Fitting a helical minibinder to FliS

The site on the Brevibacillus flagellar export chaperone FliS posed a problem of mixed chemistry. Its helices presented aliphatic and aromatic side chains interspersed with glutamines and glutamates, so a binder had to cover a nonpolar surface while accommodating polar and charged neighbours. Every structure and every conclusion about binding here came from computational prediction rather than measurement.

The target sequence was: MSNLLQQNAYLRNSIDTAQPAQLLIMLYDGAIKFAKLTIEAIKENKIVEAHNYNLRVQNIIEELMSTLNHDYEISKQLHSLYEFYLHLLITANMTKDIAPIQEFLAQFTELRNSWLQASKVARSNG

The starting binder, of 91 residues, was: MSEKEEIKKMFEKLEKEAEKLKKEIKKRGKKDKNSRKYKYFDKQVKEIKKVLKKLKKKLGSASSKELAIIALQLVVLKLLIEFWIYIIQKE

Predicted complex (target, then binder):
Amino acid sequence: MSNLLQQNAYLRNSIDTAQPAQLLIMLYDGAIKFAKLTIEAIKENKIVEAHNYNLRVQNIIEELMSTLNHDYEISKQLHSLYEFYLHLLITANMTKDIAPIQEFLAQFTELRNSWLQASKVARSNG
Amino acid sequence: MSEKEEIKKMFEKLEKEAEKLKKEIKKRGKKDKNSRKYKYFDKQVKEIKKVLKKLKKKLGSASSKELAIIALQLVVLKLLIEFWIYIIQKE
Repeated sequence: MSNLLQQNAYLRNSIDTAQPAQLLIMLYDGAIKFAKLTIEAIKENKIVEAHNYNLRVQNIIEELMSTLNHDYEISKQLHSLYEFYLHLLITANMTKDIAPIQEFLAQFTELRNSWLQASKVARSNG
Repeated sequence: MSEKEEIKKMFEKLEKEAEKLKKEIKKRGKKDKNSRKYKYFDKQVKEIKKVLKKLKKKLGSASSKELAIIALQLVVLKLLIEFWIYIIQKE
């Protein structure tokens, strides 16, 4: 455990490039995909599938929290936002209500698009 | 409209929203003896305002890459402020 965390900190310190941003976008897109699948499973009364898809979203959010770059000036605020998203997802999983997942999707999609725009500027020479 | 001018508009809007949030927290804290909850919210708003001040200082000399990062950070602050306003208004 501790060796893995030290390796992750070392790797995160090595590159401020488009590749880390692309990996981040892929994680965001995965969470969005599984959140949409969770909504569909709830609507179809497929409770086990809904539970499993929701847990995949939660795992992605937890990964984002654990790998959060402490050098960001808004890292505390971003961590709080991720905690909010976890609460929405947990609430939806307990109640099988789609409304908290829809709120998560709206906010998370806006955040994902902001990361994408930042990554495009970082890769462009303009 | 330049990227810097759009970001300046984002700052102005967020500063106003953060101030509205701060006033709402203070108003409810004075009327509600459950002050521990609103002390926590007040601390969160103060941190948001500190981050906004830091980012605004960076705006004047920001490169294109730095502007993109500032814009991302403002979106995070916007979403967080909207969440806190929603929570406080429901209570």

The binder engaged FliS mainly through its third helix. Its Leu72, Val76, Leu79, Leu80 and Phe83 lay along the target from Trp115 to Phe84, while its Lys58 and Lys78 formed salt bridges with target Glu73 and Glu110. Each variant was built on the best design so far, called the baseline, and compared with it. Changed residues always belong to the binder.

Methionine in place of Val75, with valine in place of Phe83, yielded a much looser predicted binder. Val75 had rested against target Ser114, and Phe83 against target Phe84. The variant had no reliable modelled placement, so neither crowding by the longer methionine nor loss of the aromatic ring could be singled out. The baseline stayed.

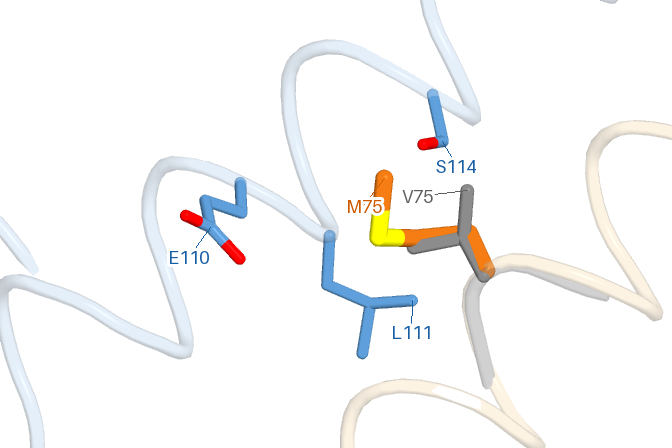
Methionine in place of Val75 near target Glu110, Leu111 and Ser114, with the old side chain gray, the new one orange and target residues blue. Only one of the repeated predictions is pictured each time, with dashes for its possible hydrogen bonds; the discussion ignores those that don't recur across predictions.

With asparagine in place of Ser64 and phenylalanine in place of Gln73, the target was predicted to find the binder a tighter partner. Asn64 only grazed target Val121, as serine had. Gln73 had leaned on target Ile74, whereas the phenyl ring also reached target Glu73 and Gln77. That broader cover was the likelier source of the gain, though it was not tested alone. Both changes entered the baseline.

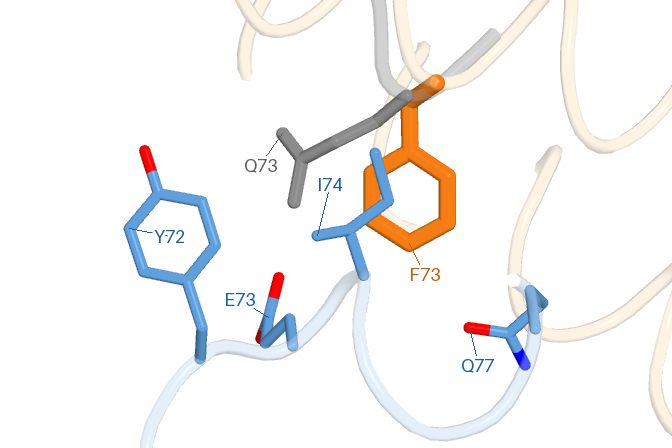
Phenylalanine in place of Gln73, beside target Glu73, Ile74 and Gln77.

Predicted affinity with glutamate in place of Phe73 and phenylalanine in place of Val76 stood far below the baseline, and the pair was dropped. No trustworthy complex emerged. The glutamate may have been repelled by target Glu73, or the ring may have been too large for the space Val76 had filled against target Ile74, Gln77 and Leu78.

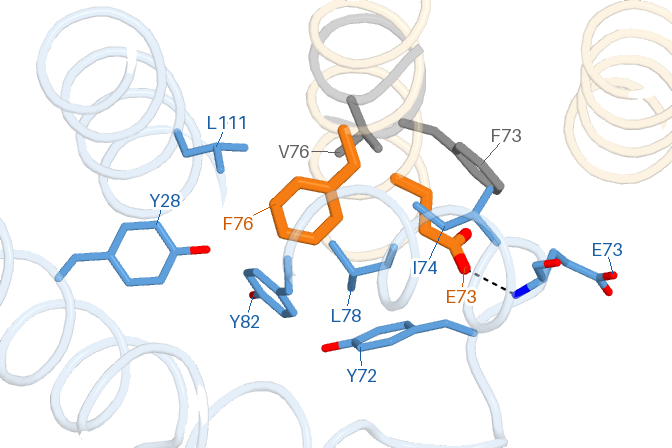
Glutamate in place of Phe73 and phenylalanine in place of Val76, with target Glu73, Ile74 and Leu78.

Once tryptophan in place of Phe73 and threonine in place of Val76 were introduced, the modelled interaction weakened sharply, and the binding geometry became uncertain. Threonine is shaped like valine but would bring a hydroxyl toward target Ile74 and Leu78, while tryptophan needs more room than phenylalanine. Either could have been responsible, and neither was kept.

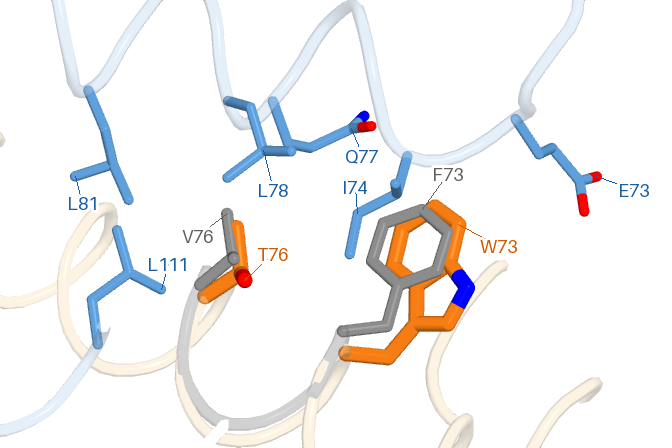
Tryptophan in place of Phe73 and threonine in place of Val76, near target Glu73, Ile74, Gln77 and Leu78.

The next variant had leucine in place of Val76 and tryptophan in place of Phe83. The predicted outcome was a steep decline, again without a dependable placement. Leucine preserved the nonpolar character but branched farther from the backbone, so shape may have mattered at 76. Equally, the indole may have fitted poorly against target Phe84. The baseline was retained.

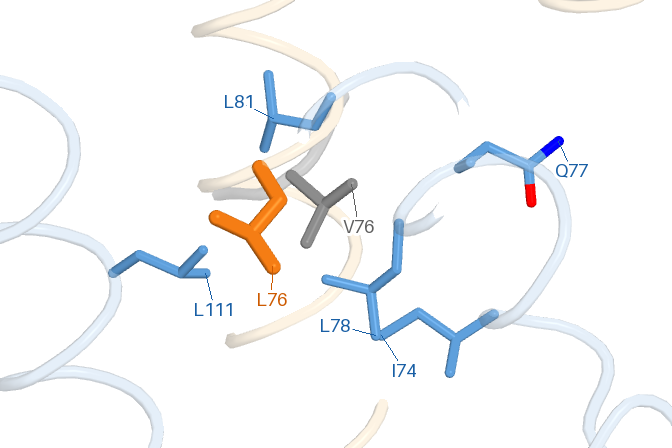
Leucine in place of Val76, laid onto the earlier design's pose, with target Ile74, Gln77, Leu78 and Leu81.

Aspartate in place of Asn64, alanine in place of Val76 and isoleucine in place of Leu77 together shifted predicted binding very unfavorably and were discarded. The model offered no convincing complex. Asn64 and Leu77 had only brushed the target, which made the lost packing of Val76 the leading suspect, although an unproven one.

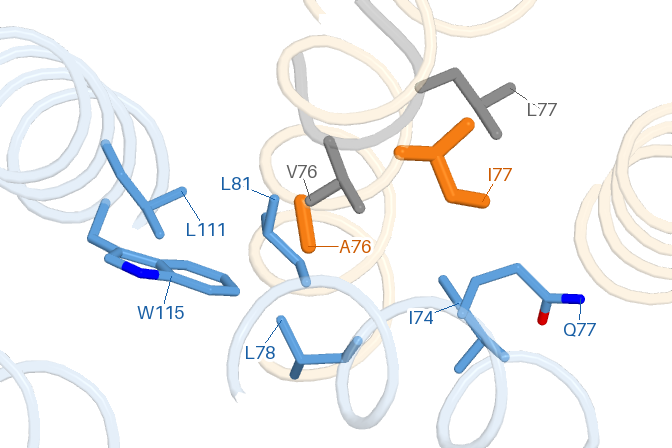
Alanine in place of Val76 and isoleucine in place of Leu77, near target Ile74, Gln77, Leu78 and Leu81.

Isoleucine in place of Ala71 yielded a tighter predicted binder and became the baseline. Alanine had made no lasting contact, but isoleucine reached target Gln117 and Val121, apparently filling unused space with nonpolar surface. The binder also shifted: Asn64 settled against target Ala122 and hydrogen-bonded to the backbone of target Ser124, and Ala68 traded target Val121 for Ala122. Leu72 and Val75 lost their respective contacts with target Ile74 and Glu110.

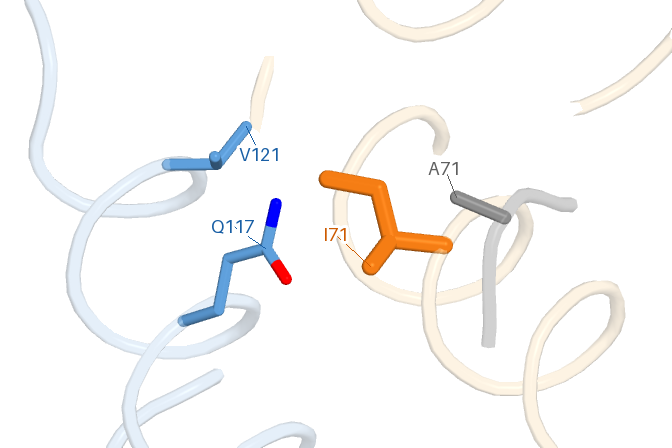
Isoleucine in place of Ala71, beside target Gln117 and Val121.

Given leucine in place of Val51 and glycine in place of Ala68, the binder was predicted to be a tighter partner, and both changes were carried forward. Leu51, on the second helix, lightly touched target Gln77 as well as Glu73. Ala68 had pressed against target Ala118 and Ala122, whereas glycine merely skimmed target Ala18, Ala118 and Val121. Leu72 moved from target Ala118 back to Ile74. Removing a methyl may have let the helix seat differently, but these light contacts did not clearly explain the gain.

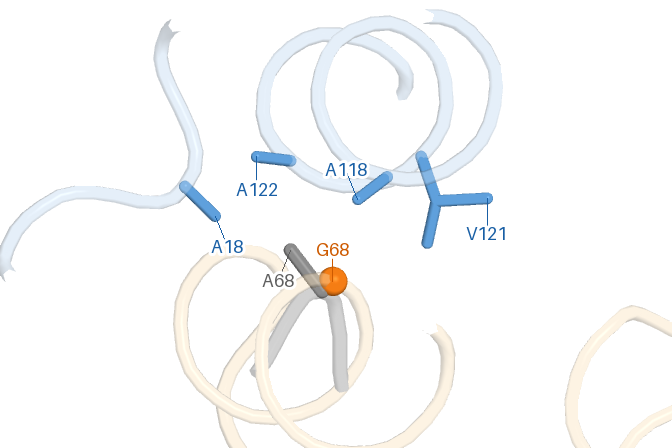
Glycine in place of Ala68, near target Ala18, Ala118, Val121 and Ala122.

Computed affinity with aspartate in place of Glu3, serine in place of Glu47 and methionine in place of Leu67 stood about level with the baseline, which was kept. Asp3 still met target Val121 but lacked the hydrogen bond to target Ser124, Ser47 gave up a salt bridge to target Lys76, and Met67 touched target Val121 more lightly than leucine had. These peripheral contacts seemed to count for little.

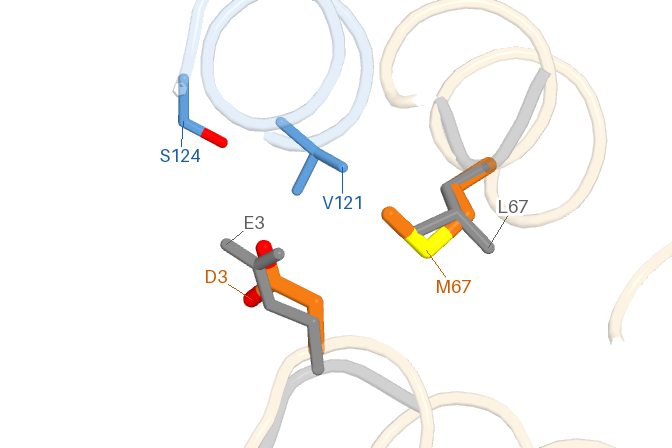
Aspartate in place of Glu3 and methionine in place of Leu67, with target Val121 and Ser124.

Once isoleucine in place of Val76 and leucine in place of Phe83 were introduced, the predicted interaction strengthened, giving a new baseline. Ile76 kept valine's contacts with target Ile74, Gln77 and Leu78. Unlike the earlier replacements, it was both nonpolar and beta-branched (forked at the first side-chain carbon), which may be what this position needed. Leu83 reached beyond target Phe84 to Tyr85 and Leu88, and the backbone of Leu79 gained a hydrogen bond to target Gln107. The credit could not be divided between the changes.

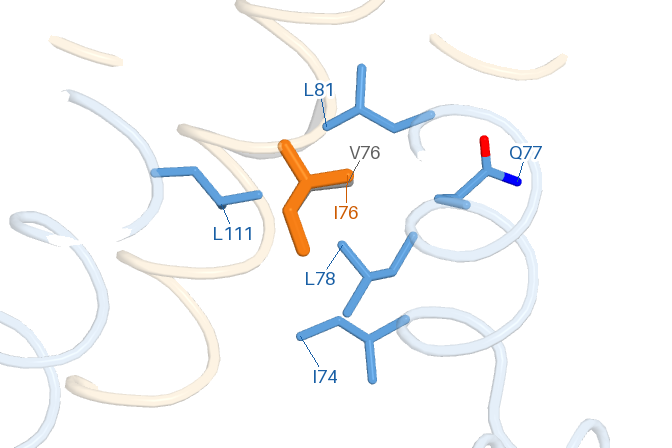
Isoleucine in place of Val76, among target Ile74, Gln77, Leu78, Leu81 and Leu111.

Another variant carried glutamate in place of Lys58 and isoleucine in place of Lys65. The predicted outcome was essentially no change, and it was set aside. Lys58, by then without a stable partner, gave way to a glutamate lying against target Leu5. Ile65 exchanged faint contacts with target Thr17 and Ala122 for packing on Arg12. Binder Glu66, Ile69 and Ile70 also met target Leu5, but Leu72 and Phe73 lost contacts, perhaps cancelling the benefit.

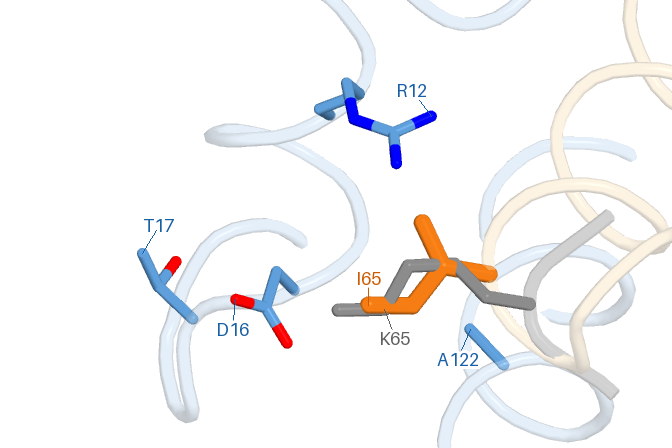
Isoleucine in place of Lys65, near target Arg12, Asp16, Thr17 and Ala122.

Methionine in place of Leu67, with arginine in place of Glu82, left predicted binding about where it was, so neither was adopted. Position 67 still only grazed target Val121. Arg82 turned a like-charge approach to target Glu110 into a salt bridge. Such pairs can yield little, because both charges must shed some of their water.

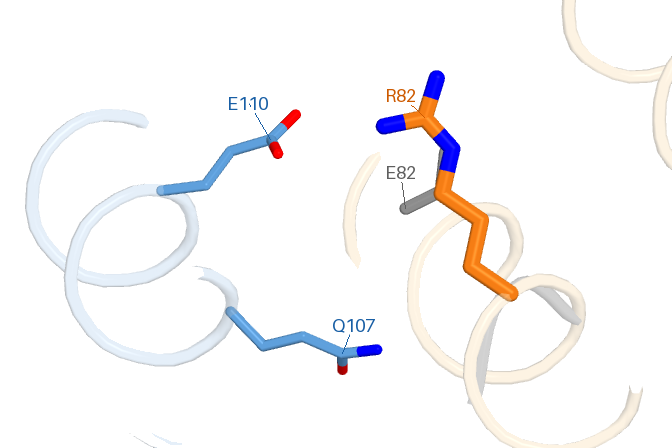
Arginine in place of Glu82, beside target Gln107 and Glu110.

Glutamate in place of Lys20, isoleucine in place of Lys65 and methionine in place of Leu83 yielded a binder predicted to be roughly equivalent to the baseline, which remained. Position 20 stayed clear of the target, and Ile65 again met target Arg12. Met83 held target Phe84 but not Tyr85 or Leu88, and the hydrogen bond to target Gln107 disappeared. New packing of Ile76 on target Leu81 and Tyr86 on target Phe84 may have compensated.

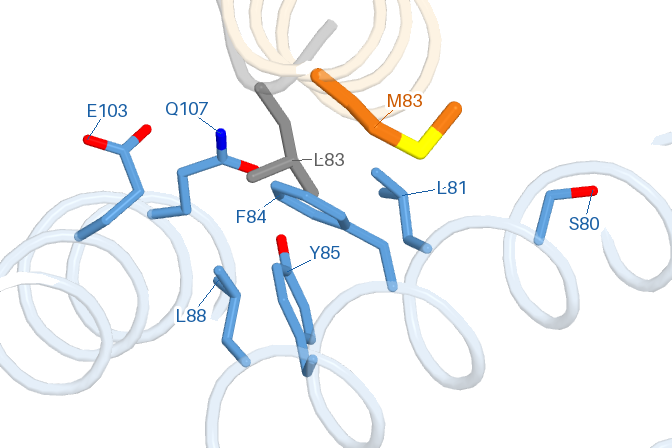
Methionine in place of Leu83, near target Phe84, Tyr85, Leu88 and Gln107.

With glutamine in place of Glu6, glutamate in place of Lys58 and isoleucine in place of Lys65, the target was expected to find the binder a largely unchanged partner. Gln6 newly brushed target Gln117, Glu58 hydrogen-bonded to target Ser2, and Ile65 lay against target Arg12 and Ala122, while Phe73 lost target Gln77. The added edge contacts brought no evident net benefit, and the baseline stood.

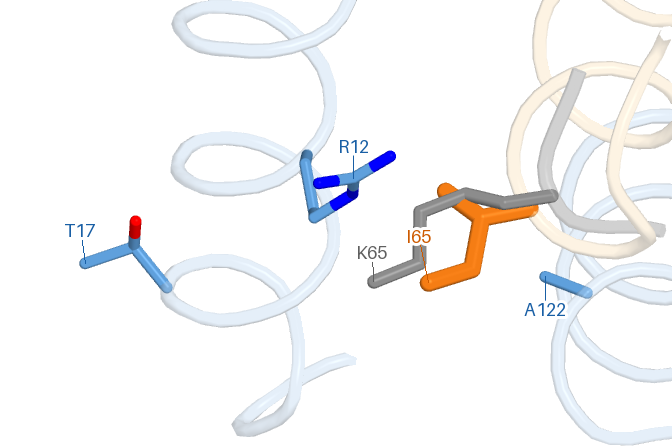
Isoleucine in place of Lys65, with target Arg12, Thr17 and Ala122.

Predicted affinity with glutamate in place of Lys58, arginine in place of Glu82 and methionine in place of Leu83 stood above the baseline, and all three were adopted. Glu58 met target Leu5, while binder Leu51 and Lys54 gained target Leu4. Arg82, replacing a carboxylate near target Glu110, now formed a salt bridge with target Glu103 and lay along Gln107. Met83 retained only target Phe84, and Phe73 and Leu77 both left target Gln77. Each change had already appeared in a neutral variant, so the gain may have depended on their combination.

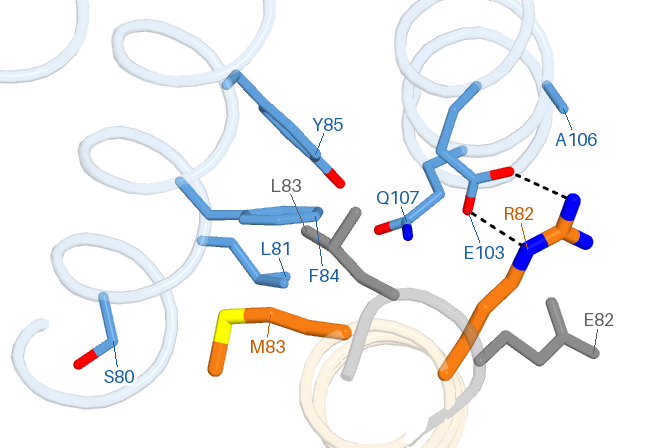
Arginine in place of Glu82 and methionine in place of Leu83, near target Phe84, Glu103 and Gln107.

Once glutamate in place of Lys9 and asparagine in place of Leu59 were introduced, the predicted interaction weakened greatly, and both were rejected. Neither position contacted the target steadily before or after, so direct contacts did not explain the loss. However, Leu51 left target Glu73 and Gln77, and Leu72 picked up target Ile15 and Ala118. The changes may have disturbed how the binder's own helices sat together.

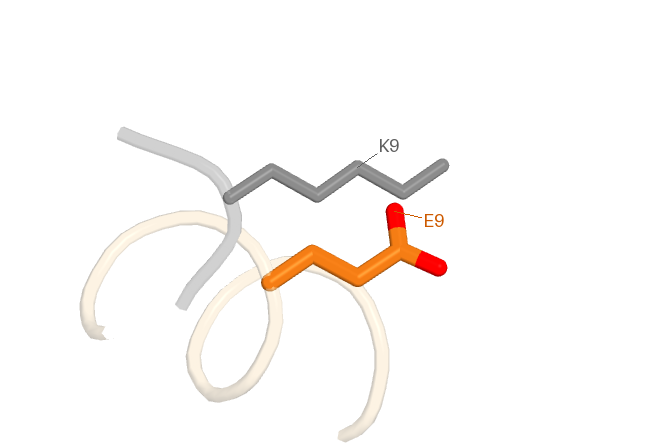
Glutamate in place of Lys9, with the old binder laid onto the new pose and no target residue close enough to draw.

Valine in place of Glu3 was then paired with leucine in place of Asn34. The predicted outcome was no appreciable change, and the baseline held. Valine lay against target Val121 as glutamate had, and loop position 34 stayed off the interface, so the extra hydrophobicity found no new partner.

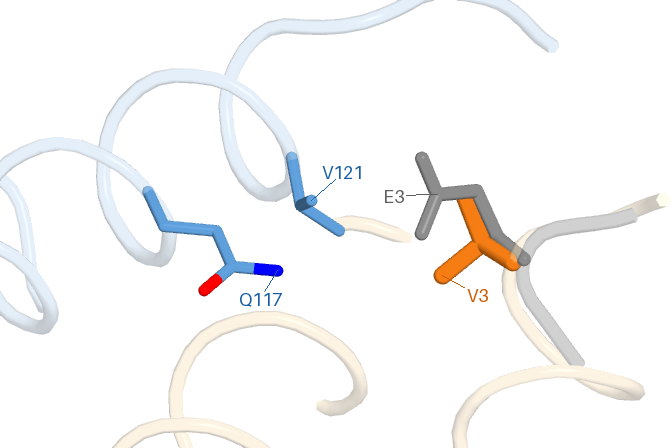
Valine in place of Glu3, near target Gln117 and Val121.

Isoleucine in place of Lys65, alone, left modelled binding about where it was and was not kept. In this baseline, lysine touched target Ala122 and formed a salt bridge with target Asp16. Isoleucine lay against target Arg12 instead, while Ile69 gained target Ile15 and Leu51 lost target Leu4. The ionic and nonpolar arrangements appeared to be of similar worth.

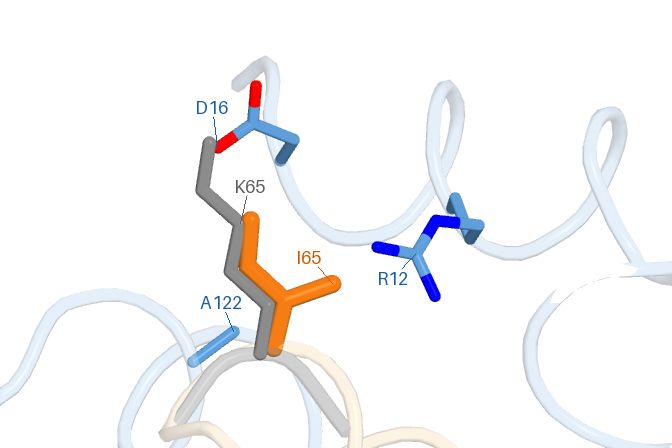
Isoleucine in place of Lys65, beside target Arg12, Asp16 and Ala122.

Lysine in place of Glu24, isoleucine in place of Lys65 and leucine in place of Ile88 yielded a binder predicted to be about equivalent to the baseline, which stayed. Positions 24 and 88 had no persistent target contact with either residue, and Ile65 repeated its exchange of target Asp16 and Ala122 for Arg12.

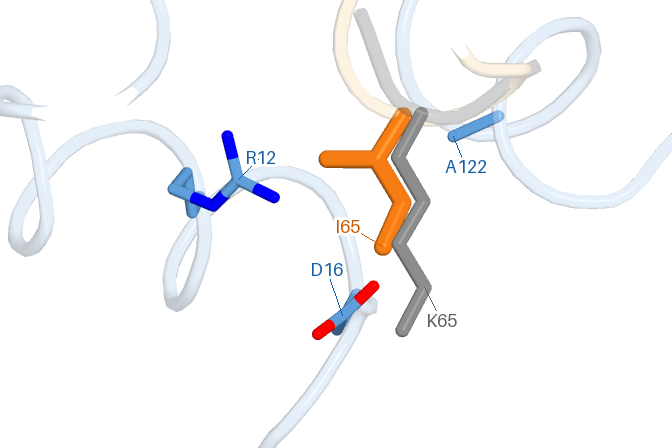
Isoleucine in place of Lys65 in this variant, with target Arg12, Asp16 and Ala122.

The best design overall therefore differed from the start at Leu51, Glu58, Asn64, Gly68, Ile71, Phe73, Ile76, Arg82 and Met83. It was predicted to bind far better than the starting design, with a confidently modelled interface.

Its sequence was: MSEKEEIKKMFEKLEKEAEKLKKEIKKRGKKDKNSRKYKYFDKQVKEIKKLLKKLKKELGSASNKELGIIILFLVILKLLIRMWIYIIQKE

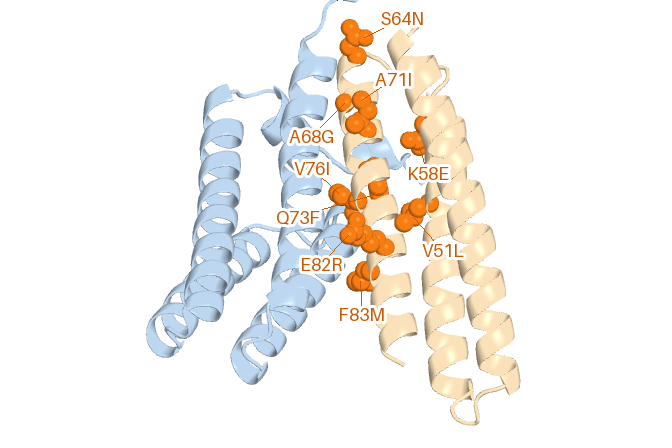
The whole final complex, with the target pale blue, the binder pale orange and side chains that differ from the start as orange spheres.

Overall, the predictions favored a continuous nonpolar face on the binder's third helix. Ile71 covered target Gln117 and Val121, Leu72 met target Trp115, Phe73 lay on target Ile74, and Leu79 and Leu80 met target Leu81. Position 76, facing target Ile74, Gln77 and Leu78, appeared to need a nonpolar, beta-branched side chain, and position 83 accepted phenylalanine, leucine or methionine against target Phe84. Around that face, the favored design had glycine at 68, asparagine at 64 for the backbone of target Ser124, positive charges at 78 and 82 for target Glu110 and Glu103, and second-helix contacts with target Leu4 and Leu5. Position 65 took lysine or isoleucine about equally well.

The predictions argued against phenylalanine, leucine, threonine or alanine at 76, glutamate or tryptophan at 73, methionine at 75, and valine or tryptophan at 83, although each was tested only alongside other changes. They also offered little reward for extra contacts at the rim alone, and showed that positions away from the interface, such as the pair 9 and 59, could not be assumed safe to change.